Client: What is the target?

Consultant: It is an HTH arsR-type domain-containing protein from Alphaproteobacteria, possibly just one domain of it. The site is largely helical, combining a stretch near the N-terminus with a longer one toward the C-terminus.

Client: Here is the target sequence: MLKVENAPARLFAALGDVTRLGLISHLSDGTARSIVQLGEGLPITRQAVAKHLDVLLGAGLVERTRSGREALFALRAEAVAEARDWLAQVGSQWEETLGRFKTFVENQP

And the starting minibinder: SDDDDEKALDKIVKIFKQEIDLLKEIGKKVKDSKIKKKLLKVVLEIMKALFEIFVLLFGDDPSPKAQEVKKQFAKLEKLYEEVAKDS

Backbone model:
């Protein structure tokens, strides 16, 4: 049986690109935006924006809706909630690791 | 929700403060280049992951708390570069 794709892994794979991170930044206020709107201010073609949005759609980070003649893209609320929950879990592990490292460094001769 | 956002920002700020404190101690106390590189690698990995999460959750958020976190990112990145340059 094939394993279900891990949501955190898909999220980080999709976020590990500078252009896609920039697109996410412009969607982070919760506003739905068109390809034209998302492409303004970026040094890439609208075709490239659309290709990056397809990756974000496939990763479950964004959703597409129609507004008249336009497709609009917005962050998917469930993906945002999953990232928040992941931060709560893994963040505590990072705090413990950083604490151990600080103690180690403080005890250096 | 606004409460969940607040909790996420508080977590990020707490981790950034720990990283800043750790980087200062690394720069002051760690002379062994191999040990320094190992510690800095972990700091960088955490910093990058936190930045990606912050952008996803709060990218262009103009709120005072989100702006404070942006300042902590800039401070942390600058300090990392200073400490890494000495290794």
């Amino acid at each position: 049986m094939l394993k279900v794709e891990n949501a955190p892994a898909r999220l980080f794979a999709a976020l590990g690109d500078v252009t896609r991170l920039g697109l996410i930044s412009h969607l982070s206020d919760g506003t739905a935006r068109s390809i034209v709107q998302l492409g303004e201010g970026l040094p890439i073609t609208r075709q490239a924006v659309a290709k990056h949005l397809d990756v974000l759609l496939g990763a479950g980070l964004v959703e597409r809706t129609r507004s008249g003649r336009e497709a609009l893209f917005a962050l998917r609320a469930e993906a945002v909630a999953e990232a928040r929950d992941w931060l709560a879990q893994v963040g505590s592990q990072w705090e413990e690791t950083l604490g151990r490292f600080k103690t180690f460094v403080e005890n250096q001769p | 929700s606004d409460d969940d956002d607040e909790k996420a920002l508080d977590k990020i700020v707490k981790i950034f403060k720990q990283e800043i404190d750790l980087l200062k101690e690394i720069g002051k106390k760690v002379k062994d280049s191999k040990i320094k590189k190992k510690l800095l690698k972990v700091v960088l990995e955490i910093m990058k992951a936190l930045f990606e999460i912050f952008v996803l959750l709060f990218g262009d958020d103009p709120s005072p708390k989100a702006q404070e976190v942006k300042k902590q990112f800039a401070k942390l990145e600058k300090l990392y570069e200073e400490v890494a340059k000495d290794s």

What are your answers based on?

Consultant: All structures and binding effects are computed, with nothing measured at the bench. Each variant is compared with the working design, the best so far. Mutations are always in the binder, and the residues they contact are the target's.

Client: What do I46->Y and E52->M do? In binder helix 2, I46 rests on target W94 and L98, and E52 on F12, L15 and L21.

Consultant: The variant outperforms the start in silico and becomes the working design. Both new residues keep those partners. Tyrosine may cover W94 better, and methionine may suit a hydrophobic patch better than a carboxylate, but their contributions are not separated here.

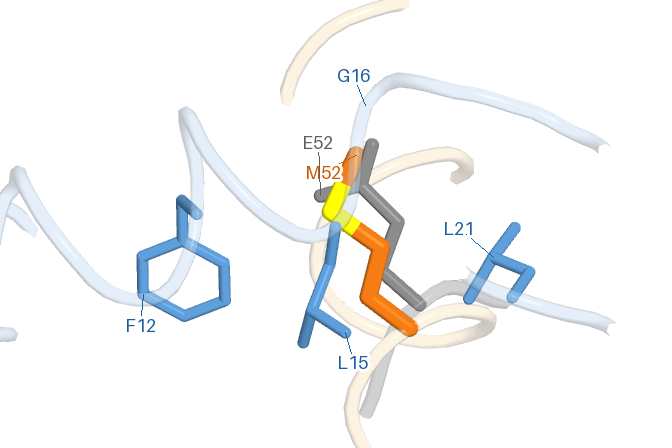
E52->M beside target F12, L15, G16 and L21, with the old side chain gray, the new one orange and target residues blue. Throughout, dashed lines are the polar contacts of just the one model drawn; some don't hold up in repeat predictions, and the text doesn't count them.

Client: How about L22->M with V55->I? L22, in helix 1, touches target F101 and K102, while V55, in helix 2, meets L21, I24 and S25.

Consultant: It scores far below the working design. M22 trades K102 for L98, I55 keeps valine's partners, and binder Q18 loses its hydrogen bond to the E95 backbone. Either mutation could disturb a close fit.

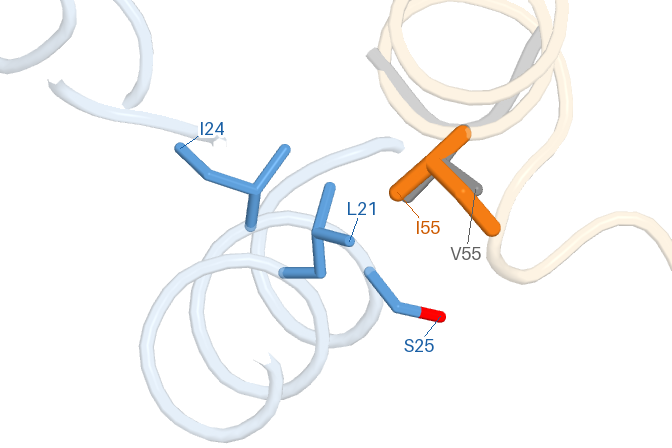
V55->I with target L21, I24 and S25.

Client: And E25->A with M52->K? Binder E25 lies against K102, near the like-charged E106, and M52 covers F12, L15 and L21.

Consultant: Predicted affinity is about unchanged, so neither is kept. A25 touches V105, while K52 lies along F12 and L15 and hydrogen-bonds to the F12 backbone. Lysine's long stem may partly substitute for methionine, or relief of repulsion at E106 may offset a cost.

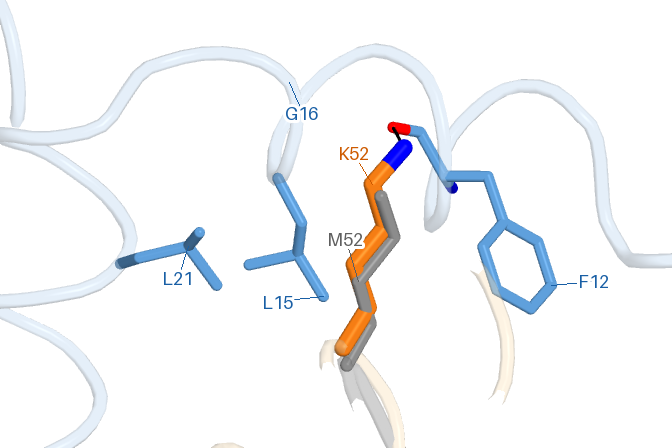
M52->K among target F12, L15, G16 and L21.

Client: What about V55->Y alone, where valine meets L21, I24 and S25?

Consultant: That is expected to reduce affinity sharply. Tyrosine retains L21 and S25 but loses I24, suggesting the ring cannot settle where valine does.

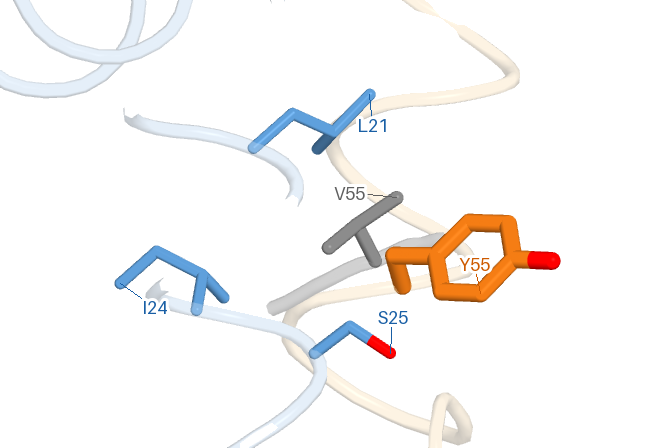
V55->Y beside target L21, I24 and S25.

Client: Take D3->E with M52->L. D3 has no stable partner, and M52 sits on F12, L15 and L21.

Consultant: The pair underperforms by a wide margin in silico. E3 remains unengaged, L52 exchanges F12 for target L11, and binder I53 also leaves F12. Branched leucine may fit less well than a flexible chain, though D3->E cannot be excluded.

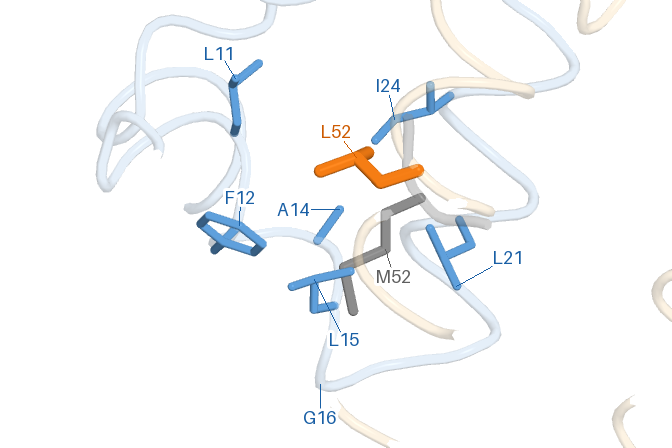
M52->L amid target L11, F12, A14, L15, G16, L21 and I24.

Client: What happens with A49->G and F58->M? A49, in helix 2, touches F12, and F58, in the following loop, only grazes S28.

Consultant: This scores below the working design. G49 nearly loses F12, and M58 stays marginal. Glycine removes a methyl group and tends to destabilize helices, making it a plausible but unproven cause.

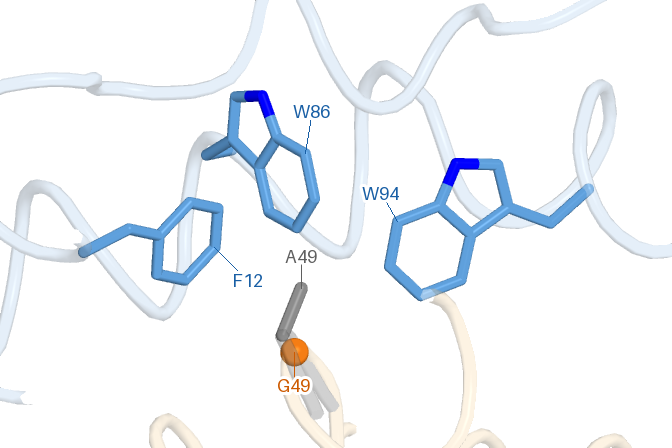
A49->G near target F12, W86 and W94.

Client: And Y46->L, replacing the ring against W94 and L98?

Consultant: Affinity is expected to fall. Leucine keeps W94 and meets L2 but loses L98, while binder L39 leaves F101. Since tyrosine arrived by replacing isoleucine, a broad ring seems to suit this surface better than an aliphatic chain.

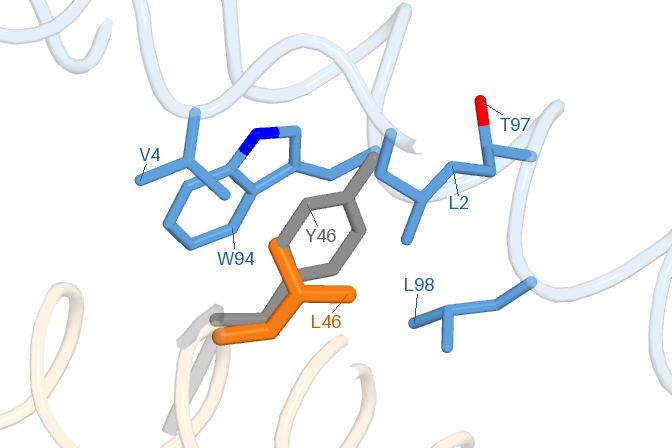
Y46->L with target L2, V4, W94, T97 and L98.

Client: What of F58->K, where phenylalanine just brushes S28?

Consultant: It is expected to enhance affinity and joins Y46 and M52 in the working design. Lysine hardly reaches S28 either, so direct contact does not explain the gain. Binder L50 and I53 now meet L87, and a charged residue may suit this apparently exposed loop position.

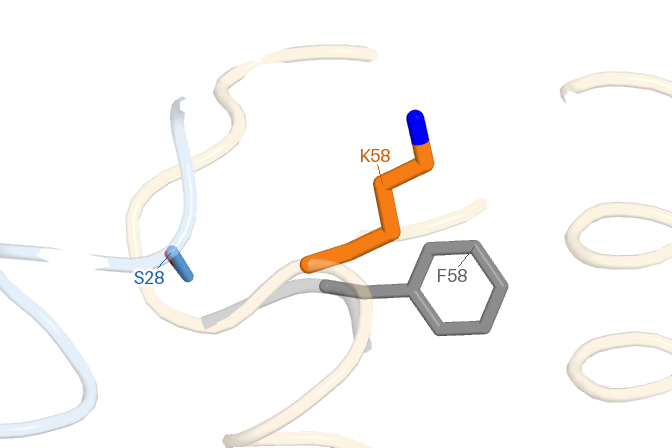
F58->K near target S28.

Client: How do K14->I and L50->A fare? K14, in helix 1, forms a salt bridge with E95, and L50, in helix 2, contacts L87 and W94.

Consultant: They score about level with the working design and are not adopted. I14 touches E95 without the charge pairing, and A50 only skims W94. New contacts, including binder I15 with W94 and Y46 with T97, may compensate.

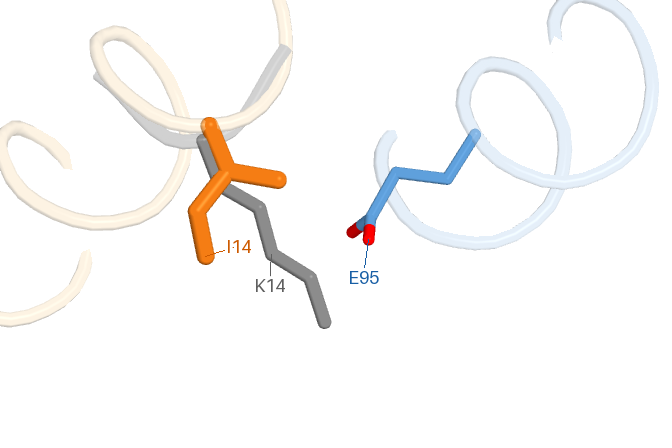
K14->I beside target E95.

Client: Consider K11->M with V55->F. Binder K11, in helix 1, lies across L87 and G91 and pairs with E95; V55 touches L21, I24 and S25.

Consultant: This variant underperforms in silico. M11 preserves the packing but not the salt bridge, and F55 misses I24, as tyrosine did. Either loss could contribute.

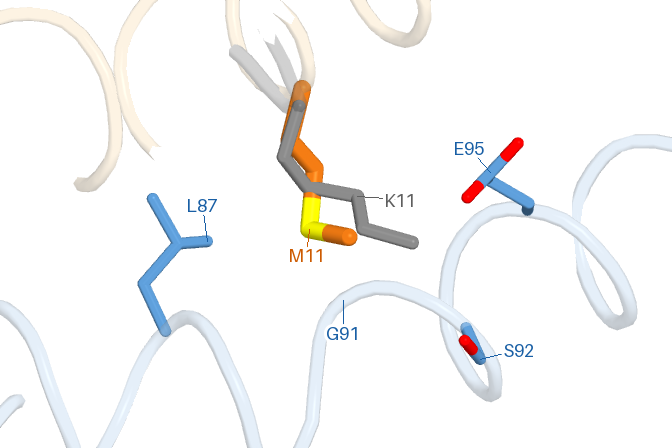
K11->M with target L87, G91, S92 and E95.

Client: And K29->R? That helix 1 lysine touches V105 and hydrogen-bonds to the E106 backbone.

Consultant: Predicted affinity holds roughly steady, and lysine stays. Arginine preserves both interactions and adds packing against E106, so either long, positive side chain appears adequate.

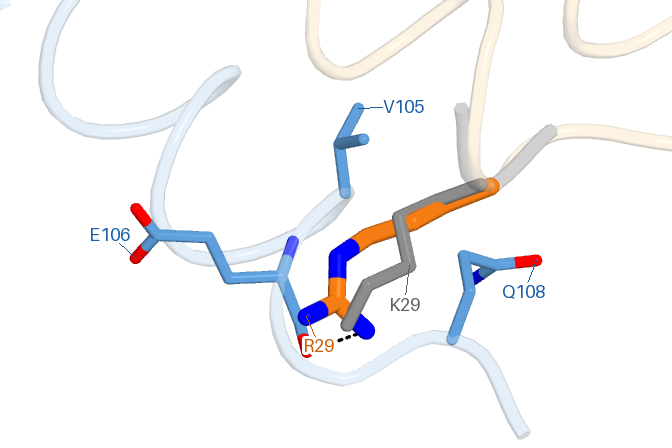
K29->R near target V105, E106 and Q108.

Client: What about I26->F, at a helix 1 position that scarcely reaches V105?

Consultant: It scores well below the working design, a large drop. The ring engages K102 and V105, but binder K11 and K14 lose contacts with E95. The added bulk may displace helix 1, so new local contacts need not help overall.

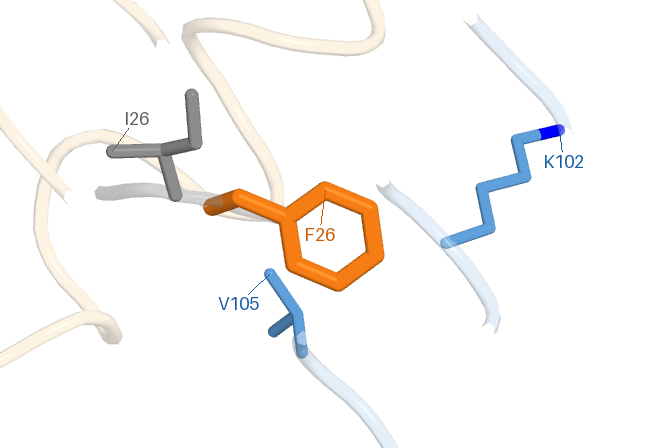
I26->F beside target K102 and V105.

Client: What does K11->D do to the position that meets L87, G91 and E95?

Consultant: A large reduction in affinity is expected. Aspartate finds no lasting partner, and binder K14, I15 and Q18 lose interactions with E95. It is probably too short to pack like lysine or methionine, and its charge would repel E95.

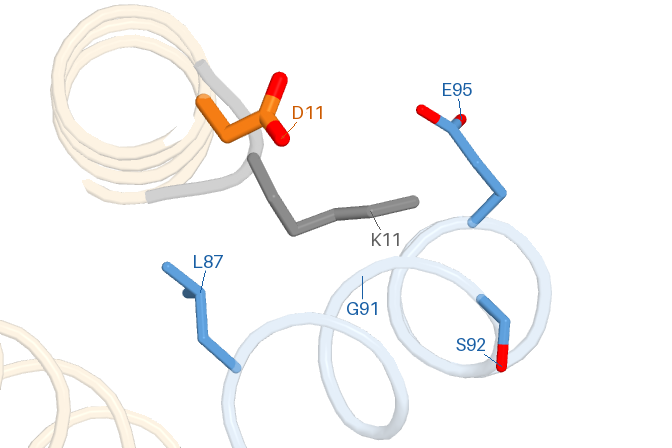
K11->D with target L87, G91, S92 and E95.

Client: And L22->F, where leucine sits against F101 and K102?

Consultant: In silico, it underperforms heavily. Phenylalanine keeps both and adds L98 and V105, yet binder K11 loses its salt bridge to E95. As at position 26, a ring may push helix 1 out of place.

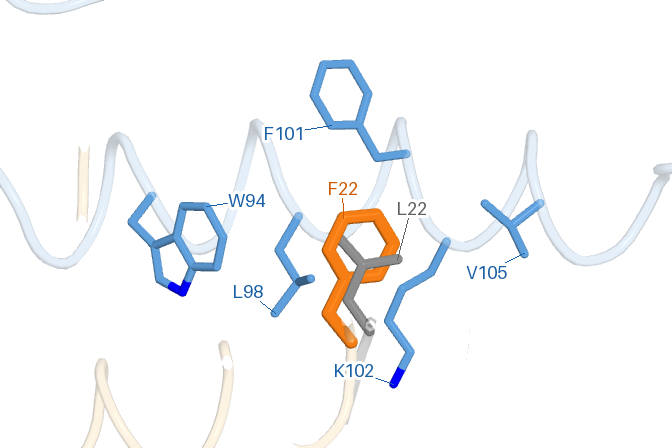
L22->F among target W94, L98, F101, K102 and V105.

Client: How about L22->Y with K58->L? L22 contacts F101 and K102, while K58 is barely within reach of S28.

Consultant: The pair scores far below the working design. No reliable binding arrangement emerges, so its contacts cannot be read. A ring at 22 and a hydrophobic residue at 58 could both hurt, judging by earlier variants.

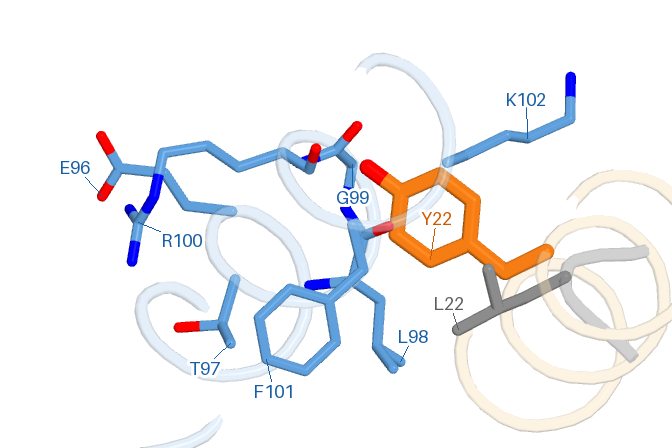
L22->Y, overlaid on the earlier design's pose, with target E96, T97, L98, G99, R100, F101 and K102.

Client: What about D4->S? That helix 1 aspartate only grazes R84.

Consultant: It is expected to reduce affinity. Serine is equally marginal, so local contacts offer little explanation, although binder K11 loses its E95 salt bridge. Aspartate might help through longer-range attraction to R84 or by stabilizing the start of the helix.

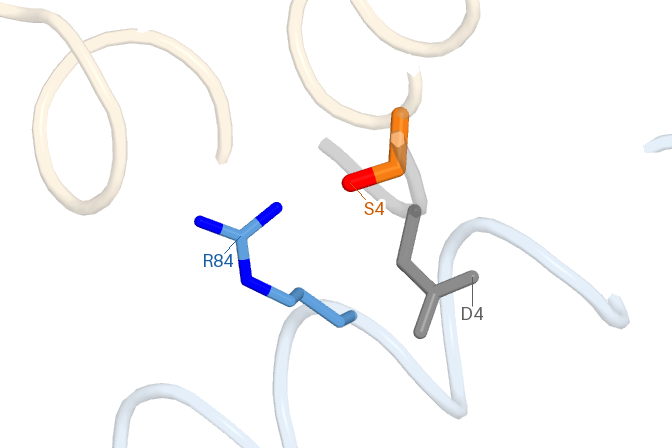
D4->S near target R84.

Client: And Y46->E with L57->V? Y46 covers W94 and L98, and L57, ending helix 2, rests on R84.

Consultant: This scores below the working design. E46 touches L2 and W94 but misses L98, as leucine did, while V57 leaves R84 and only brushes S28 and V80. Both may weaken packing, and their shares are unresolved.

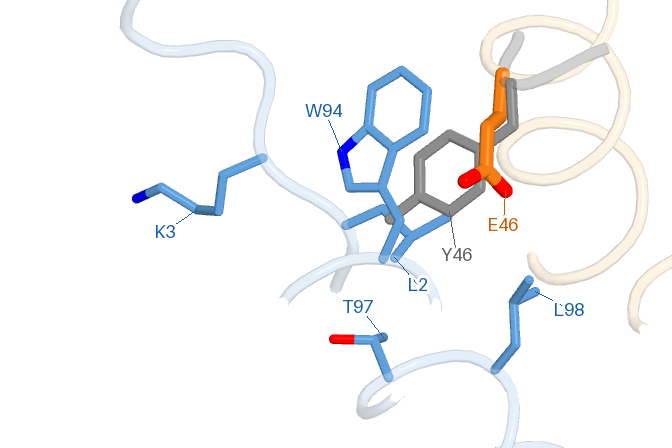
Y46->E with target L2, K3, W94, T97 and L98.

Client: Which design is best overall?

Consultant: The one carrying I46->Y, E52->M and F58->K. It scores far above the start, with a confidently predicted interface.

Its sequence is: SDDDDEKALDKIVKIFKQEIDLLKEIGKKVKDSKIKKKLLKVVLEYMKALFMIFVLLKGDDPSPKAQEVKKQFAKLEKLYEEVAKDS

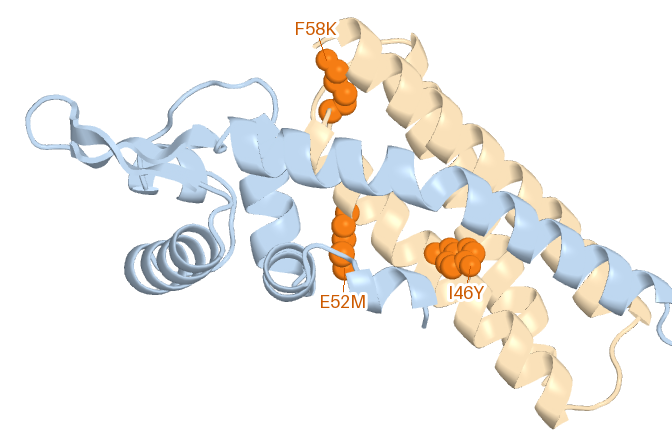
The final complex, with the target pale blue, the binder pale orange and side chains that differ from the start as orange spheres.

Client: So what does this target want from a binder?

Consultant: The predictions favor closely fitted hydrophobic packing with charged partners alongside. On binder helix 2, that means tyrosine at 46 against W94 and L98, flexible methionine at 52 against F12 and L15, and compact valine at 55 against L21, I24 and S25. Lysine at 52 is tolerated when paired with E25->A. Binder I53 and L56 extend this surface, though neither was varied.

On helix 1, they favor lysine at 11 reaching E95, leucine at 22 against F101 and K102, and lysine or arginine at 29 by the E106 backbone. At the periphery, aspartate at 4 and lysine at 58 are preferred despite little direct contact.

They disfavor aromatic rings at 22, 26 and 55, aspartate at 11 and leucine at 46. Glycine at 49, leucine at 52 and glutamate at 46 are also suspect, though each appears only alongside another mutation.